A phenylalanine on a helix of the bacterial regulatory protein RecX offers a binder an aromatic ring to pack against, in a site it shares with leucines, lysines and acidic side chains. The binder considered here is a 114-residue nanobody.

The RecX target sequence is: MTTPNHQIRCYSAALKMLMRREHSKLELFNKLQLKGYDDEIIDSAITQLVEQNYQSDERFAEAFILMRFNQGKGPVRIASELKLRGISSFNLSDFDWFKSAKEIRKKKFGDIVSLDFKEQAKQKRFLQSRGFNLDQINQSF

The starting nanobody sequence is: QVQLVESGGGLVQAEGSLRLSCLVSGDISGYIFVGWYRQAPGKQREFVARITIAGVTIYADSVRGRFTISKDNSKKTLYLQMGSLQPEDTAVYYCRLYSDGSYWGQGTQVTVSS

Here is the predicted structure of the unmutated complex.
């Protein structure tokens, strides 16, 4: 009988995870599946936690974006990372990504803009790896 | 309402192959994941394979290496390529879309004879 004992254990495990930090629905689903719970039990647990407002993809996305912004990541990378975590809808417009790209470039390479085209290309590749788009990179110089 | 229609099931000999399709009436690109499940007589429905919104594929251990999930967003279709089929793969196969809840198809029968 896969009934109340398994449901209570699954719900409690998920709640314990959420008490430590925000999680996306997909994160919870994957972790609970790895713990061996059946999909139907996981569905019930997550649905209940959403209804109780203990789980929110919106809150997860907001917290994740802020954390990555503070770590110097650009919006292209953050969007990709959110998608991997099952987030299809989020708002990046609260941050000045052009200012961020400029600050990150200056922090890594200094305030003076190099005249050497090979050095500029190196800096552009670095900013691209951080997840900034072409316009943000170009205007960082 | 989203409708899911599975096709491609049937009778096949052991070690044979089948390709299942699931045609969806609406856009499938925004779902957290889409997947295939199966239910053998007298058993609970079990996970077979899923593909996340980011394109990450995940398989049950029992089918890893034999089955391949894919999707075509433009055709609104989910696929399951099944190879090296065994009698234990006999089941009704269901497609699923997951977001705020699940949408399920009606199922297609796969029967593998020895």
């Amino acid at each position: 009988m896969t009934t109340p004992n398994h449901q209570i254990r699954c719900y409690s495990a998920a709640l314990k995870m959420l008490m430590r930090r925000e999680h996306s629905k997909l994160e919870l689903f994957n972790k609970l599946q790895l713990k061996g719970y059946d999909d139907e039990i996981i569905d019930s647990a997550i649905t209940q936690l959403v209804e109780q407002n203990y789980q929110s993809d919106e809150r997860f996305a907001e917290a994740f974006i802020l954390m990555r912004f503070n770590q110097g990541k650009g919006p292209v990378r953050i969007a990709s990372e959110l998608k991997l975590r099952g987030i299809s809808s989020f708002n990046l417009s609260d941050f000045d990504w052009f200012k961020s790209a400029k600050e990150i470039r200056k922090k890594k390479f200094g305030d003076i803009v190099s005249l050497d085209f090979k050095e500029q290309a190196k800096q552009k590749r670095f900013l691209q790896s951080r997840g900034f788009n072409l316009d943000q990179i170009n205007q960082s110089f | 309402q989203v409708q899911l229609v599975e096709s491609g099931g049937g009778l096949v000999q052991a070690e044979g192959s089948l390709r299942l399709s699931c045609l969806v009436s609406g856009d499938i690109s925004g779902y957290i994941f889409v997947g295939w499940y199966r239910q053998a007589p007298g058993k609970q429905r079990e996970f077979v394979a899923r593909i996340t919104i980011a394109g990450v594929t995940i398989y049950a251990d029992s089918v890893r290496g034999r089955f391949t999930i894919s999707k075509d967003n433009s055709k609104k279709t989910l696929y399951l390529q099944m190879g090296s089929l065994q009698p234990e793969d006999t089941a009704v196969y269901y497609c699923r879309l997951y977001s705020d809840g699940s949408y399920w198809g009606q199922g297609t029968q796969v029967t593998v004879s020895s």

All structures are computed, and each outcome reflects a prediction about the interface rather than a measured affinity. Numbering runs sequentially along each chain, following no antibody convention.

In the starting model, that phenylalanine, target F29, meets binder F33 and R50. The nanobody's CDR1 also covers target K25 and L26, CDR2 reaches the target stretch from K83 to S88, and CDR3 forms salt bridges with target K25, D39 and D43. Each mutant is compared with the parent sequence, meaning the best design up to that point.

The first mutation, Y98W, replaces a CDR3 tyrosine that only grazes target K25, F29, D43 and I46. Predicted binding improves, and the mutation is carried forward. The tryptophan packs against K25, F29 and I46 and forms a hydrogen bond with D43. Its larger ring system probably fills space that tyrosine leaves open, while still offering a polar group to the aspartate.

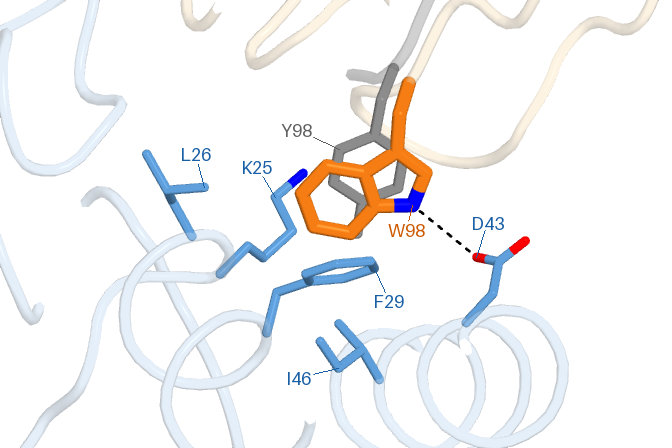
Y98W beside target K25, L26, F29, D43 and I46, with the old side chain in gray, the new one in orange and target residues in blue. Only one of the repeated predictions is pictured each time, with dashes for its possible hydrogen bonds; some don't hold up in repeat predictions, and the text doesn't count them.

In CDR1, I32L alters a residue resting on target K25 and L26. The mutation appears detrimental to predicted binding and is set aside. Leucine keeps K25 but trades L26 for target G86, and binder I53 loses target S88. Since the two side chains are isomers, shape is the likely cause.

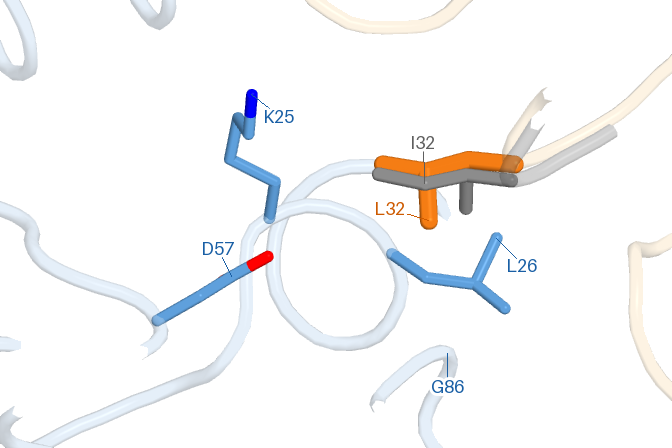
I32L with target K25, L26, D57 and G86.

The pair I32T and F33K changes that same isoleucine and its neighbour, which lies against target F29. In this mutant, the modelled association is far weaker than in the parent sequence. No reliable binding pose emerges. Making two hydrophobic contact residues polar plausibly undermines the CDR1 surface, although the effects cannot be separated.

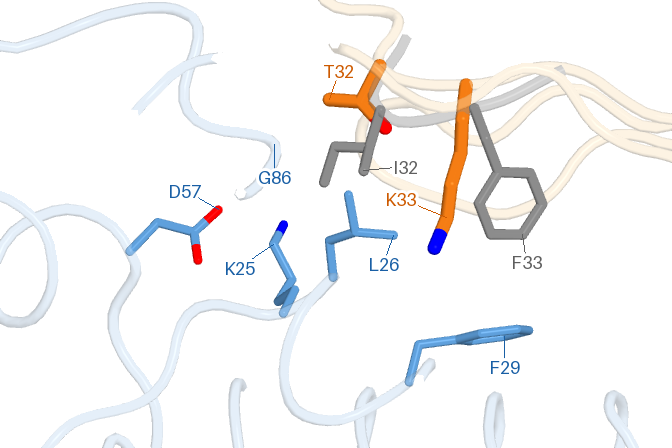
I32T and F33K, laid onto the parent's pose, with target K25, L26, F29, D57 and G86.

R50L replaces a CDR2 arginine that packs against target F29 and, in the current parent, hydrogen-bonds to target N30 and Q33. The mutant is predicted to perform far worse than the parent sequence. It cannot be placed on RecX with confidence, perhaps because leucine has neither the reach nor the donor groups to engage those amides.

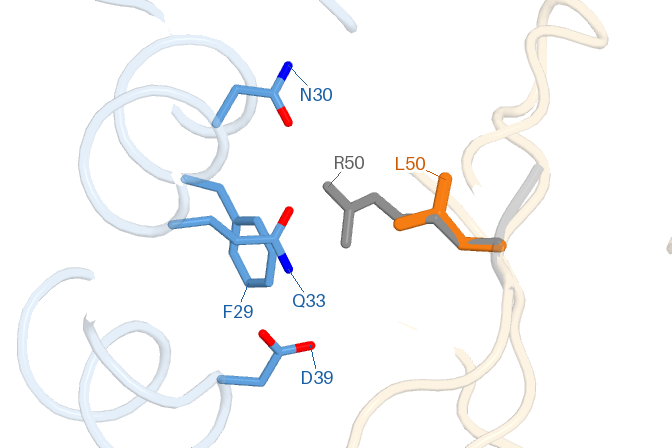
R50L, laid onto the parent's pose, with target F29, N30, Q33 and D39.

Further along CDR2, I53T affects a contact with target loop residues G86 and S88. Computed binding worsens, so isoleucine stays. Threonine makes no persistent contact, which suggests that a small, partly polar side chain offers this loop too little nonpolar surface.

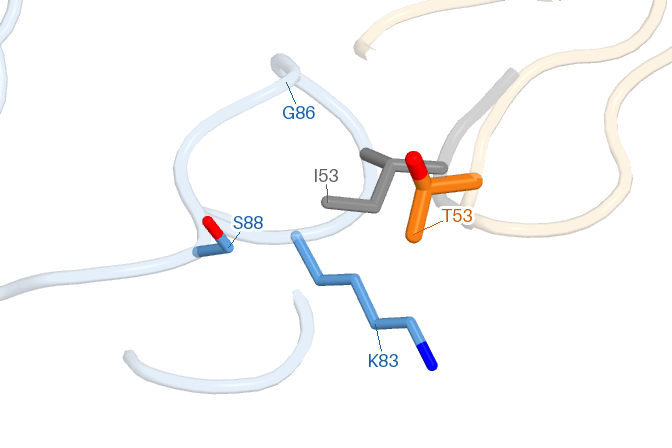
I53T with target K83, G86 and S88.

The next mutant combines I32L, at the contact with target K25 and L26, with S99R, at a CDR3 serine whose backbone hydrogen-bonds to K25. The pair appears highly detrimental to predicted binding. Binder L32 now rests only on target G86, R99 merely brushes K25, and I53 again loses target S88. The decline exceeds that of I32L alone, possibly because arginine brings bulk and positive charge close to the target lysine.

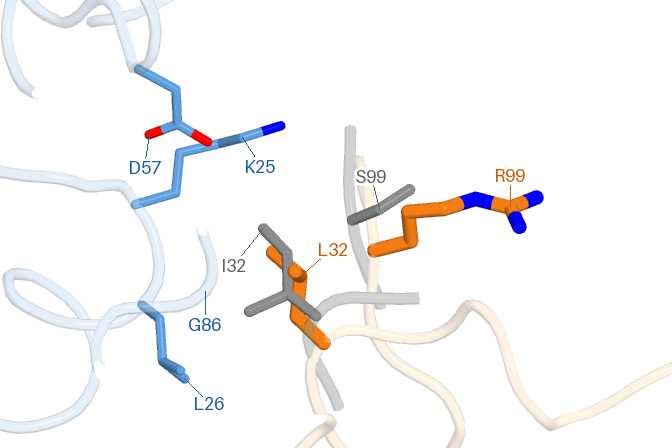
I32L and S99R with target K25, L26, D57 and G86.

G30K and I53V change a CDR1 glycine that skims target S88 and the isoleucine lying on target G86 and S88. The association is expected to be about as strong as in the parent sequence, which is retained. Binder K30 remains marginal, V53 packs against target K83 and G86, and R50 loses its hydrogen bond to target N30. Valine resembles threonine in shape, so its apparent tolerance here points to a preference for nonpolar character at position 53, though the accompanying mutation clouds the comparison.

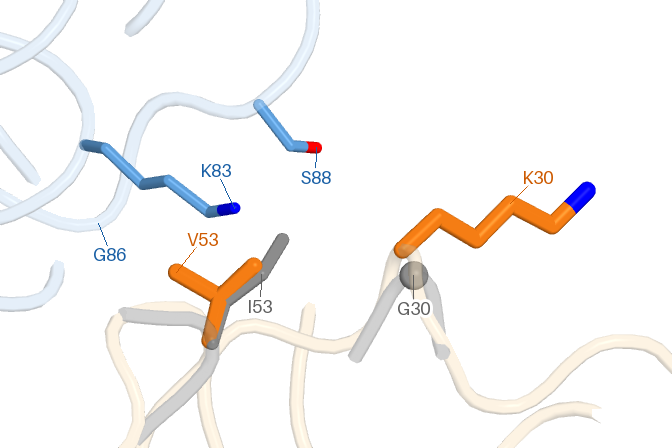
G30K and I53V with target K83, G86 and S88.

G55D and I58T alter two CDR2 residues that have no consistent contact with RecX. Against the target, the mutant is predicted to perform better than the parent sequence, and both mutations are kept. Neither new residue makes a lasting contact either, so the contacts do not explain the gain or show which mutation supplies it.

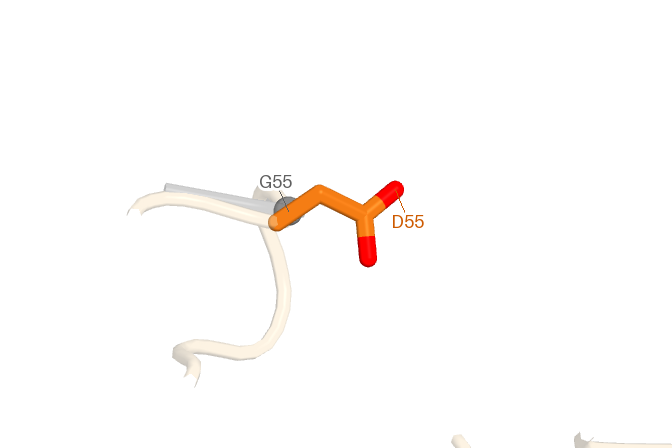
G55D, with no target residue near enough to be drawn.

In the same loop, A54P and V56L replace an alanine nestled against target K83 and L84 and a valine that scarcely reaches L84. Modelled binding worsens sharply. No dependable pose is found. Proline may distort the loop by restricting its backbone, or the longer leucine may fit poorly, and this mutant cannot distinguish the two.

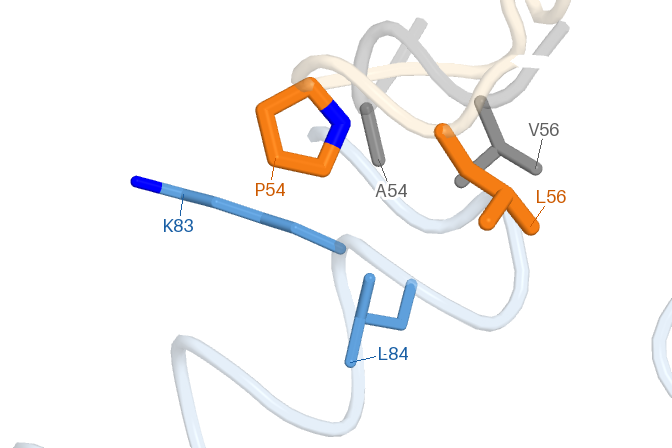
A54P and V56L, laid onto the parent's pose, with target K83 and L84.

In CDR3, R96N replaces an arginine salt-bridged to target D39 and D43, while S99G trims the serine whose backbone bonds to target K25. Together they appear beneficial to predicted binding, and both enter the parent sequence. Binder N96 has no stable target contact, and G99 preserves the backbone bond. Elsewhere, binder F33 gains target L26 and binder S102 loses a hydrogen bond to D43. The salt bridges may barely repay the cost of shedding water, or glycine may let the loop settle more comfortably, but neither mutation can be credited alone.

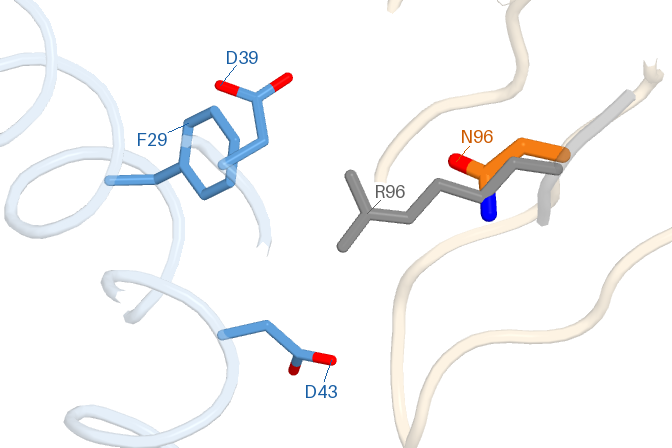
R96N with target F29, D39 and D43.

T58I and W98Y restore two starting residues, replacing a threonine without steady target contact and the tryptophan that engages target K25, F29, I46 and D43. The computed association is weaker than in the parent sequence, and neither reversion is kept. Tyrosine lies against F29 and D43 but lacks the hydrogen bond and the packing with K25 and I46. Binder S102 regains its bond to D43, while binder F33 loses target L26 and binder R50 loses F29. The result agrees with the earlier advantage of tryptophan, although position 58 may contribute.

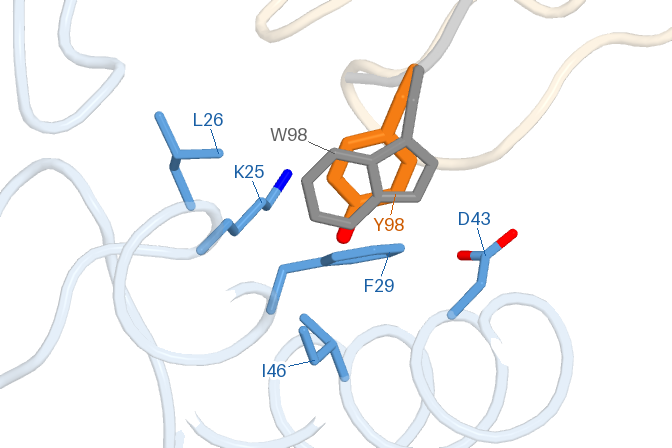
W98Y with target K25, L26, F29, D43 and I46.

F33I changes the CDR1 phenylalanine, which now sits against both target L26 and F29. The mutant is expected to perform far worse than the parent sequence. Isoleucine touches the same two residues, so the contact partners alone do not account for the loss. A flat aromatic ring presumably fits against F29 in a way that a branched aliphatic group cannot.

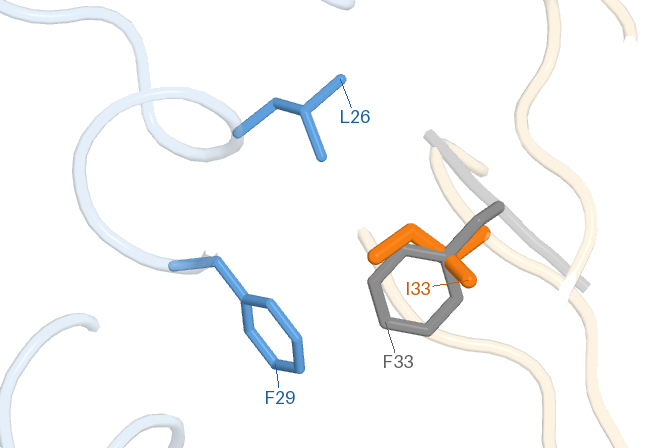
F33I with target L26 and F29.

R50K exchanges one basic residue for another where, in this parent, arginine lies on target F29, hydrogen-bonds to Q33 and forms a salt bridge with D39. Predicted binding improves, and lysine is carried forward. It hydrogen-bonds to target N30 and Q33, giving up F29 and D39. Binder T52 picks up target L26 as F33 lets it go, and binder W104 gains target E40. Taken with R50L, this suggests that the position needs a long hydrogen-bond donor, and that the slimmer lysine fits the two amides better.

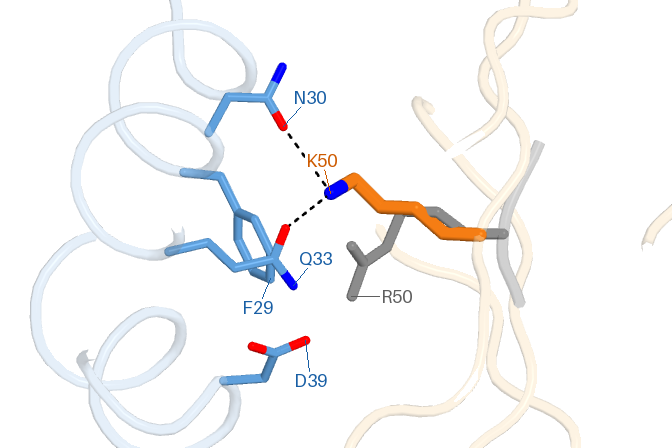
R50K with target F29, N30, Q33 and D39.

F33T puts a small hydroxyl-bearing residue in place of the binder ring that meets target F29. The mutation appears severely detrimental to modelled binding. The prediction yields no trustworthy pose. As with isoleucine, loss of the aromatic surface is the probable cause, here perhaps compounded by polarity.

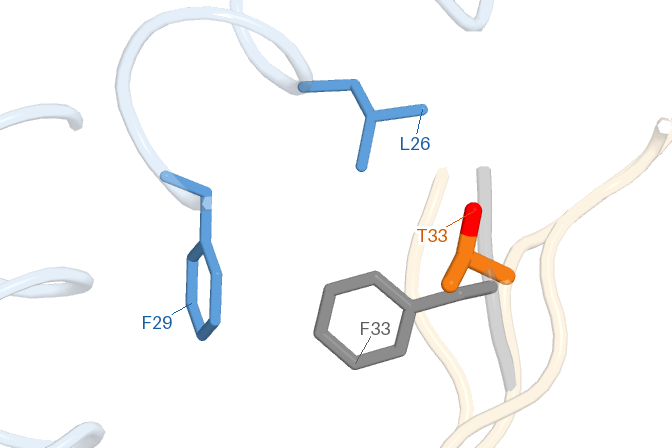
F33T, laid onto the parent's pose, with target L26 and F29.

G99Y adds a large side chain to the CDR3 residue whose backbone bonds to target K25. In this mutant, the predicted association is much weaker than in the parent sequence. The backbone bond survives and binder S102 gains hydrogen bonding to target D43, but binder W104 loses target E40. These changes do not clearly explain so large a decline. Bulk at position 99 may force CDR3 to rearrange, which would also fit the mutant containing S99R.

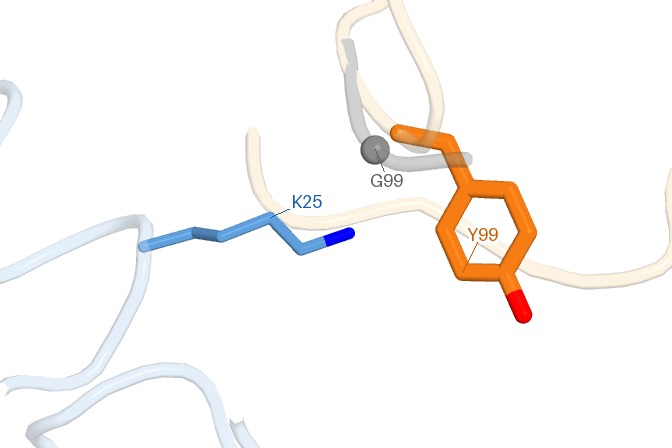
G99Y with target K25.

W98F shrinks the aromatic residue that packs against target K25, F29 and I46 and hydrogen-bonds to D43. The mutant is computed to perform far worse than the parent sequence. Phenylalanine retains only F29, binder G99 loses its bond to K25, and binder W104 loses target E40. New contacts from binder F33 to target L26 and from binder S102 to D43 do not compensate. As tyrosine also falls short, the site probably rewards both the breadth of the indole and the placement of its donor.

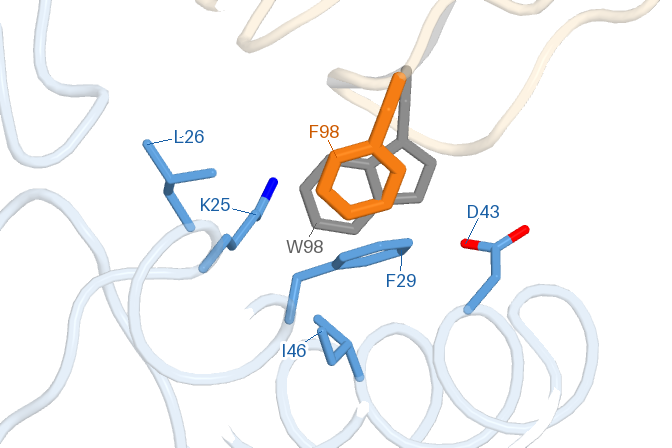
W98F with target K25, L26, F29, D43 and I46.

S102T adds a methyl group to a CDR3 serine that, in this parent, only just reaches target D43. The mutation appears inconsequential for predicted binding and is not adopted. Threonine both packs against D43 and hydrogen-bonds to it, but these contacts may simply replace comparable interactions with water.

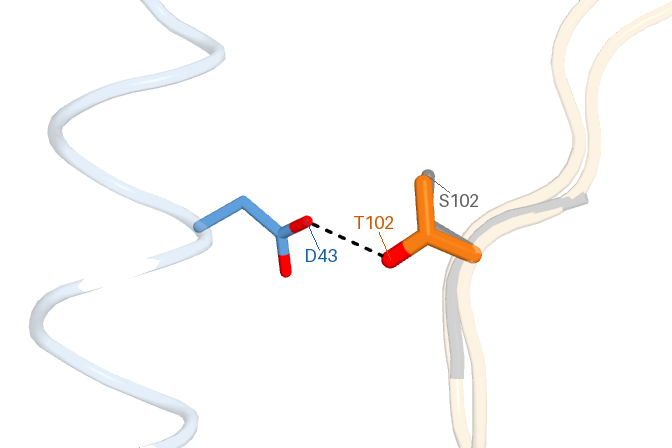
S102T with target D43.

The best design overall is therefore the parent established by R50K, which also carries G55D, I58T, R96N, Y98W and S99G. It is predicted to bind far better than the starting nanobody, and its interface is modelled with confidence.

Its sequence is: QVQLVESGGGLVQAEGSLRLSCLVSGDISGYIFVGWYRQAPGKQREFVAKITIADVTTYADSVRGRFTISKDNSKKTLYLQMGSLQPEDTAVYYCNLWGDGSYWGQGTQVTVSS

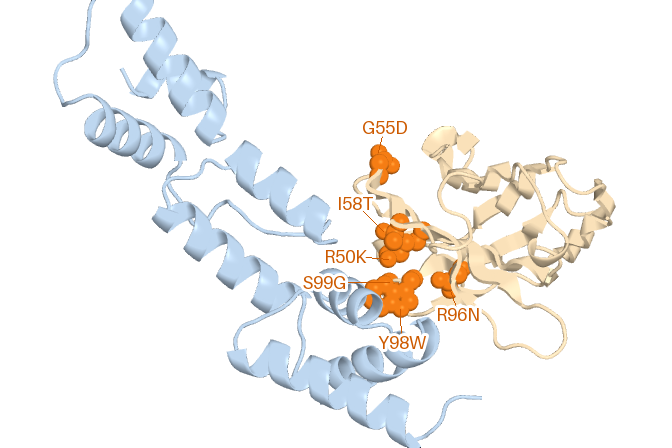
The whole final complex, with RecX in pale blue, the nanobody in pale orange and the side chains that differ from the start as orange spheres.

For this face of RecX, the predictions favor two aromatic binder residues around target F29: phenylalanine at position 33 and tryptophan at 98, the latter also engaging target K25, I46 and D43. They favor lysine at 50, hydrogen-bonded to target N30 and Q33, isoleucine at 32 against target K25 and L26, and a nonpolar branched residue at 53 beside the target loop at G86. Binder position 99 contacts K25 through its backbone and fares best when small. The pairs D55 with T58 and N96 with G99 are favored as pairs, and the salt bridges from position 96 are dispensable. In the final model, binder T52 and A54 add packing, while framework Y37, R45, F47 and W104 meet target Q33, D39 and E40, although none of these binder residues is tested alone.

The predictions disfavor a smaller ring at binder position 98, a nonaromatic residue at 33, leucine at 32 or 50, threonine at 53, bulk at 99, and proline at 54 combined with leucine at 56. On the whole, they reward side chains that fit the surface around target F29 and place hydrogen-bond donors at its polar edge, more than they reward additional contacts as such.